# A minibinder against a fructose-specific enzyme IIB

An exposed hydrophobic patch bordered by charged side chains and backbone polar groups poses an awkward problem: a binder has to cover the nonpolar surface without stranding the polar groups away from water. The target here was the bacterial fructose-specific phosphotransferase enzyme IIB component, and the binder was a 92-residue minibinder.

Target sequence: MNNIKLVRVDFLLIHGKVITKWRNIISATEIVIVDDKLSKDSFLAEIYVMAPPLGVDVHVMAEEDFIKASQEGYFDTNKINILVLFKSIGNIKHLMAKDIVFNAVQVGELGGGVNRRSVVNDISIDDQDLQDLKFIQSQGTAVYFQVTP

Starting binder: GIRRVQGVEIDKEAREPNPAVDAVIAEIQRLGGRGLSLTEFAREVLRLFQEHAPDEFLADVESGPDYVRFVFESGTTIVIYYLDTIDDDDLQ

All structures and effects on binding were computed predictions, and none was measured.

In the starting model, the binder's second helix lay against a target helix. Binder L38 and A42 met target F43, binder L46 covered target I47 and M50, and binder R43 and Q50 supplied polar contacts. From the binder's sheet, V61, S63, V68 and F70 lined target F43, L44 and I47, while binder loop residues F57 and E73 reached target G16 and K17. Each variant was built on the best design up to that point, the working design, and compared with it.

## The second helix and the loops

With T39L, the binder ranked below the starting design in predicted binding. The threonine, in the second helix, had only grazed target F43 and E46. Leucine may have been too bulky beside them, but the variant could not be placed reliably on the target, so the cause stayed uncertain. T39 was kept.

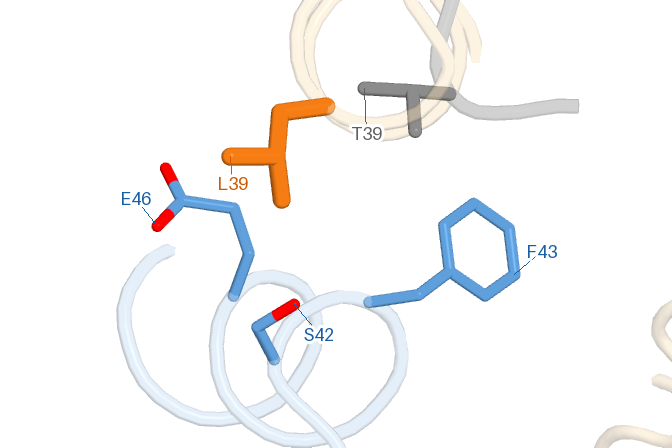
T39L beside target S42, F43 and E46, with the old side chain in gray, the new one in orange and target residues in blue. In every panel, a dashed line is a polar contact in that particular model; the description keeps to bonds found in a majority of the models.

The bottom line on R43I, L58E and E73Q together was much poorer predicted binding. Binder R43 had formed a salt bridge with target E46 and leaned on target M50. In the binder's loops, L58 had lightly touched target I14, H15, G16, I47 and A51, and E73 had hydrogen-bonded to the backbone of target K17. No dependable complex emerged. Losing an ion pair and putting a carboxylate near nonpolar surface were both plausible costs, but the mutations could not be separated, and all were dropped.

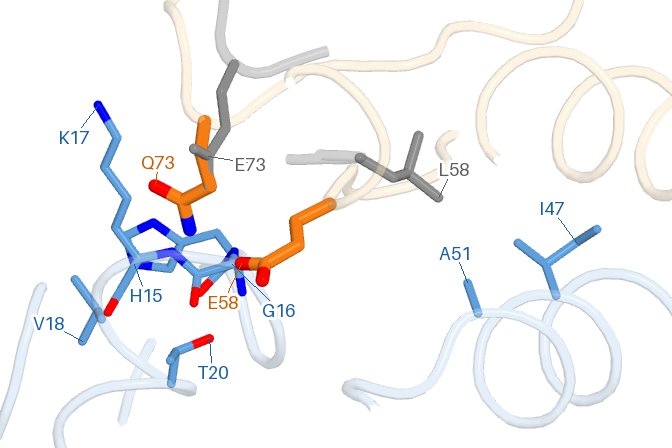
L58E and E73Q, with the variant laid onto the earlier pose near target H15, G16, K17, I47 and A51.

## The second strand and the salt bridge

The binder with A59Y was predicted to be a stronger hit than the starting design. Alanine, on the second strand, had scarcely reached target L12, I14 and H15. Tyrosine lay against target L12, and binder F57 gained contact with target K17. The ring probably covered nonpolar surface that a methyl group left open. This became the working design.

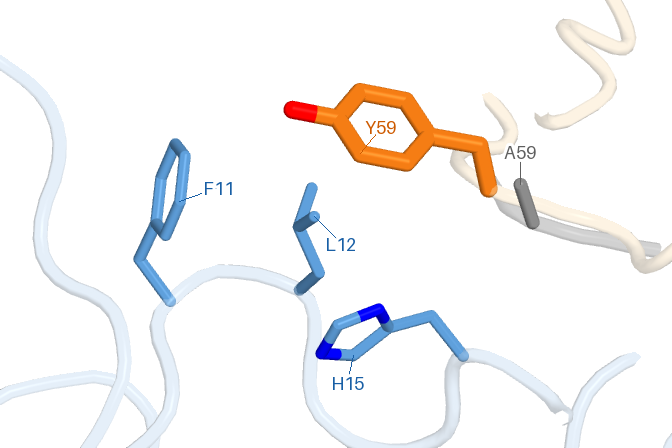
A59Y with target F11, L12 and H15.

Consider R43M, which hurt predicted binding. Methionine still rested against target E46 and M50 from the second helix, as arginine had, but could not form the salt bridge to E46. Because the packing survived, the loss suggested that the charge itself mattered, and R43 stayed.

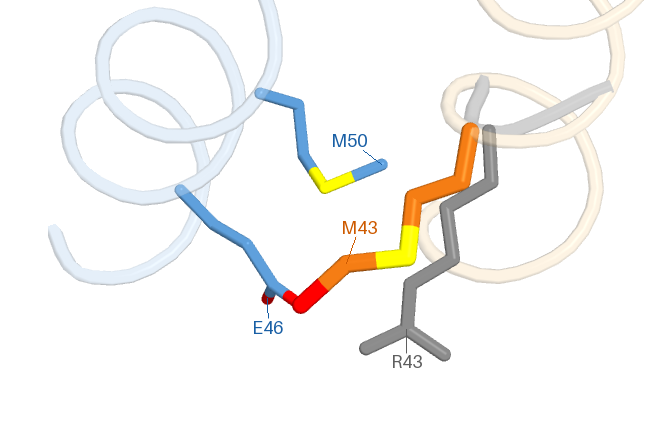
R43M with target E46 and M50.

## The loops facing target G16 and K17

Variant E73N showed a large loss in computed affinity. In the working design this loop glutamate only brushed target H15, G16 and K17, yet the shorter, neutral asparagine left the binder without a convincing placement. Such light contacts did not explain so large an effect, although longer-range attraction to target K17 may have contributed. The glutamate was retained.

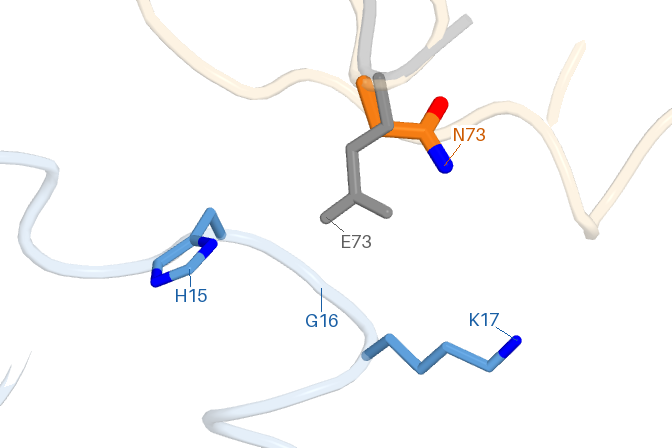
E73N, with the variant laid onto the earlier pose near target H15, G16 and K17.

When F57Y was made, predicted binding was comparable to that of the working design. Either ring sat against target G16 and K17, so the added hydroxyl apparently offered the binder's loop nothing useful and cost it little. The mutation was not carried forward.

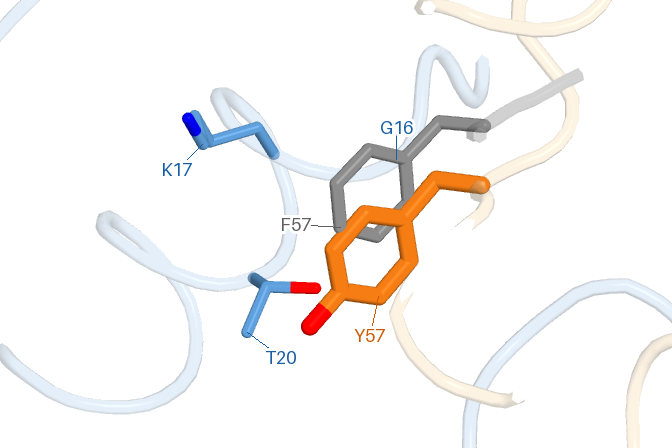
F57Y with target G16, K17 and T20.

With F57L and E73R, the binder fell below the working design in predicted binding. Leucine kept the contact with target K17 but lost G16, while arginine formed salt bridges with target E109 and D122, and the pose shifted. Binder D55 now paired with target K17, and binder Q50 and L58 met target P52 and H15, respectively. In exchange, Q50 lost its hydrogen bond to the backbone of target M50, and binder V61 left target I47. The new ion pairs seemingly did not repay a looser hold on the target helix, and the variant was set aside.

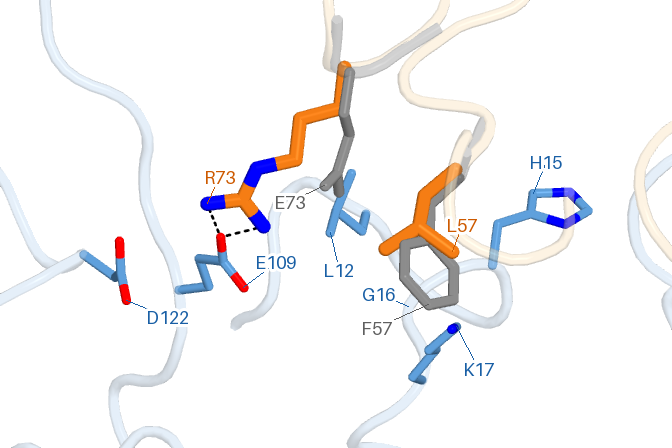
E73R and F57L, with the old binder laid onto the new pose near target G16, K17, E109 and D122.

## Around the target helix and its neighboring loops

For Q50Y, the verdict was poorer predicted binding. The glutamine, in the binder's second helix, had hydrogen-bonded to the backbone of target M50, whereas tyrosine made no consistent target contact. The long, rigid ring presumably could not put its hydroxyl where the amide had been. The working design was unchanged.

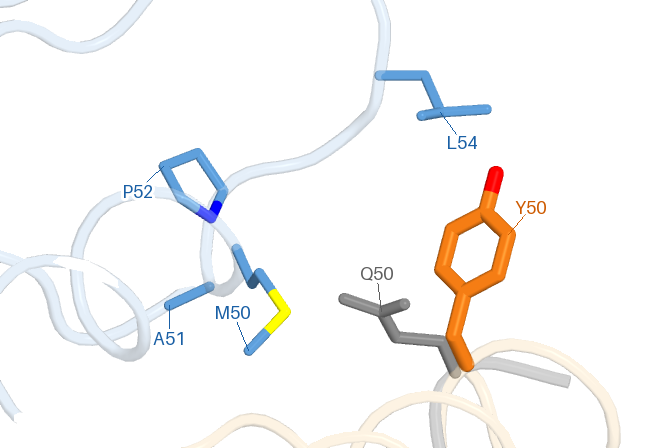
Q50Y with target M50, A51, P52 and L54.

The binder carrying L38I, Y59W and S63Y was modelled as a far weaker hit. Binder L38 in the second helix had contacted target F43, while Y59 and S63 on the second strand had contacted target L12 and L44, respectively. Two larger side chains and a β-branched helix residue might have spoiled that fit, but with no trustworthy pose I could not assign the blame. None was kept.

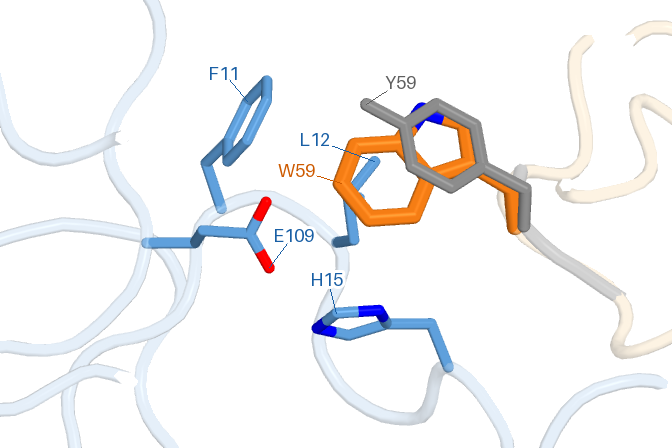
Y59W, with the variant laid onto the earlier pose near target F11, L12, H15 and E109.

Take Q50H with L58M, a pair that helped predicted binding. Where leucine had only skimmed the surface from the binder's loop, methionine settled against target I47, Y48 and A51, and its backbone hydrogen-bonded to that of target G16. Histidine gave up the glutamine's bond to target M50 in this model and just grazed target P53. The contacts pointed to the flexible, unbranched methionine as the likelier source of the gain, though neither mutation was tested alone. Both entered the working design.

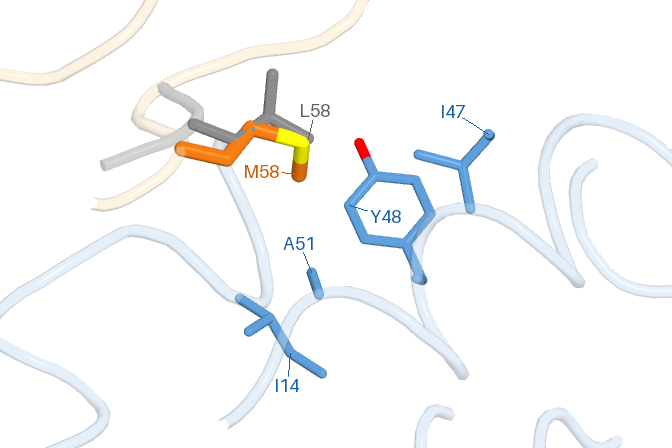
L58M with target I14, I47, Y48 and A51.

The variant combining E44H, F57L and L83V showed a gain in computed affinity. Binder positions 44, in the second helix, and 83, on the fourth strand, had no persistent target contact before or after. L57 lay against target G16 and K17 as phenylalanine had, and binder E73 lost its packing against K17. These contacts did not explain the improvement. All three mutations were carried forward.

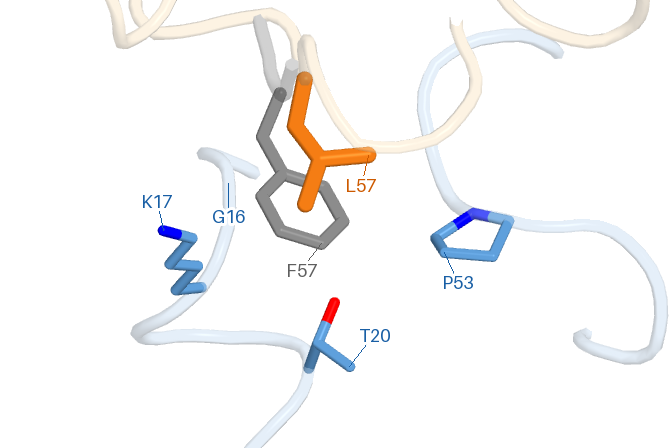
F57L with target G16, K17, T20 and P53.

## The edges at target L12 and M50

When D60I was introduced, expected binding became much poorer. Both aspartate and isoleucine contacted target L12 from the second strand. Elsewhere, binder E73 gained a hydrogen bond to the backbone of target G16, but binder M58 lost target Y48. A hydrophobic residue next to a leucine looks reasonable, yet it may have disturbed the seating of the nearby methionine. D60 stayed.

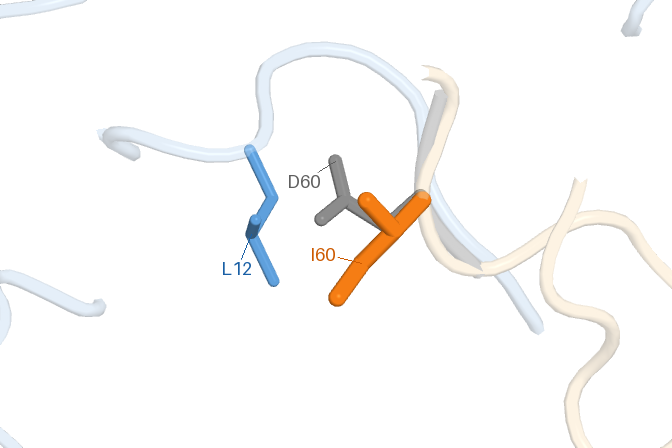
D60I with target L12.

With H50V, the binder ranked beneath the working design in predicted binding. In the current model, the histidine hydrogen-bonded to the backbone of target M50, as glutamine once had. Valine traded that bond for nonpolar contact with target L54. Its side chain cannot donate a hydrogen bond and is a poor helix former, and either could have accounted for the loss. H50 was kept.

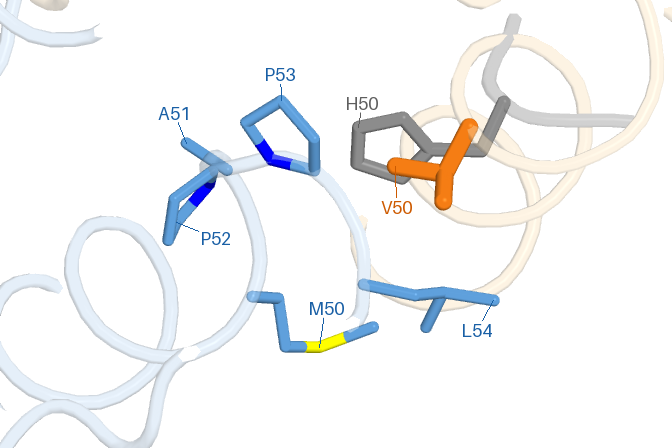
H50V with target M50, P52, P53 and L54.

The upshot of Q6L, H50I and Y59S was far poorer predicted binding. Binder position 6, on the first strand, made no lasting target contact either way. Isoleucine touched target M50 without the hydrogen bond, and serine hardly reached target L12, where tyrosine had covered both L12 and H15. Binder T39 and S63 replaced binder R3 and L38 against target F43, while binder M58 gained target H15 but lost its backbone bond to target G16. Removing a polar anchor and a ring together probably unsettled the wider interface, and the variant was discarded.

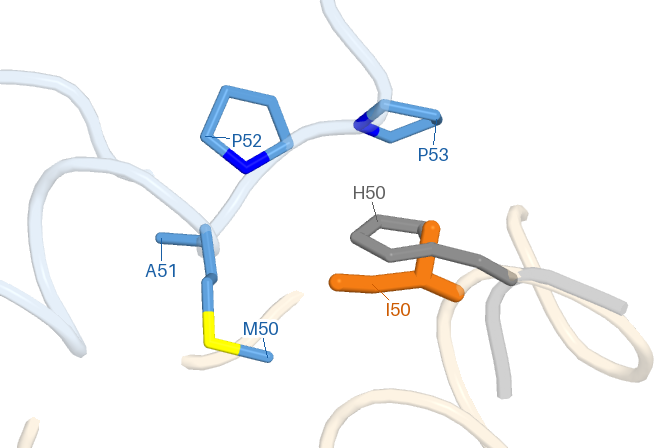
H50I with target M50, A51, P52 and P53.

## Loop contacts around target G16 and Y48

The binder with E73H was predicted to be a much weaker hit. Glutamate had rested against target G16, whereas histidine lay against target K17. That small shift said little about so large a loss. However, every replacement tried here removed the negative charge and appeared in a poorer variant, which suggested that an acid suited the surroundings of the target lysine. E73 remained.

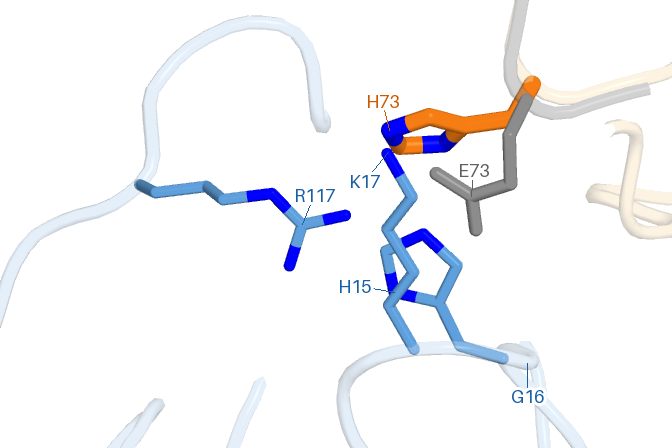
E73H with target H15, G16, K17 and R117.

Now consider M58I, which hurt modelled binding. Isoleucine preserved the backbone hydrogen bond to target G16 and the contact with target A51, but lost target I47 and Y48. Binder V61 also came away from target Y48. The shorter, branched side chain apparently lacked methionine's reach, so M58 stayed.

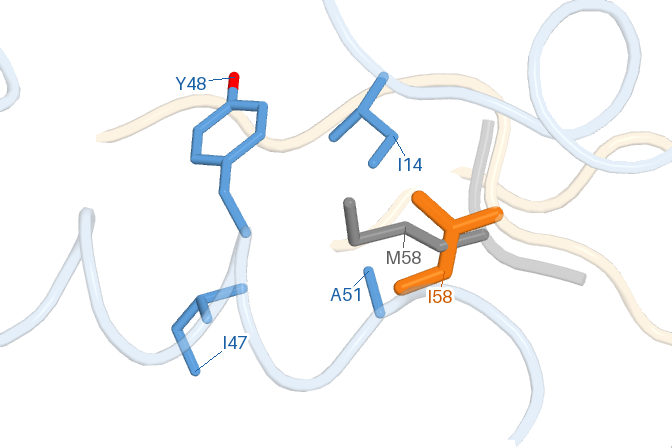
M58I with target I14, I47, Y48 and A51.

## The whole interface

The best design carried E44H, Q50H, F57L, L58M, A59Y and L83V. Its predicted binding was far better than that of the start, and its interface was modelled with confidence.

Final binder: GIRRVQGVEIDKEAREPNPAVDAVIAEIQRLGGRGLSLTEFARHVLRLFHEHAPDELMYDVESGPDYVRFVFESGTTIVIYYVDTIDDDDLQ

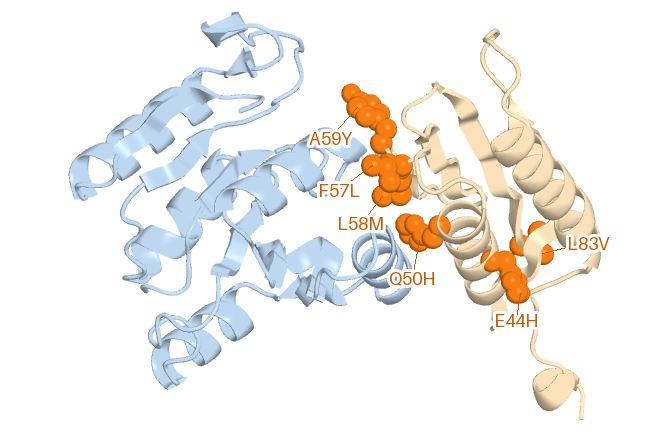
The final complex, with the target in pale blue, the binder in pale orange and side chains that differ from the start as orange spheres.

The predictions favored a largely nonpolar cover for target F43, L44, I47, Y48 and M50, supplied by binder L38, A42, L46, V61, V68 and F70, though most of these were never varied. Beside that core, they preferred a long, flexible methionine at binder position 58, with its backbone bonded to target G16, and a tyrosine at 59 over target L12 and H15. Binder position 57 was more permissive, accommodating phenylalanine, tyrosine or, in one combination, leucine.

Around the binder's rim, the predictions favored polar side chains: arginine at 43 for target E46, a hydrogen-bond donor such as histidine or glutamine at 50 for the backbone of target M50, and acids at 60 and 73. They argued against making positions 43, 50 or 60 hydrophobic, removing the negative charge at 73, putting leucine at 39, or shortening the reach of 58 with isoleucine.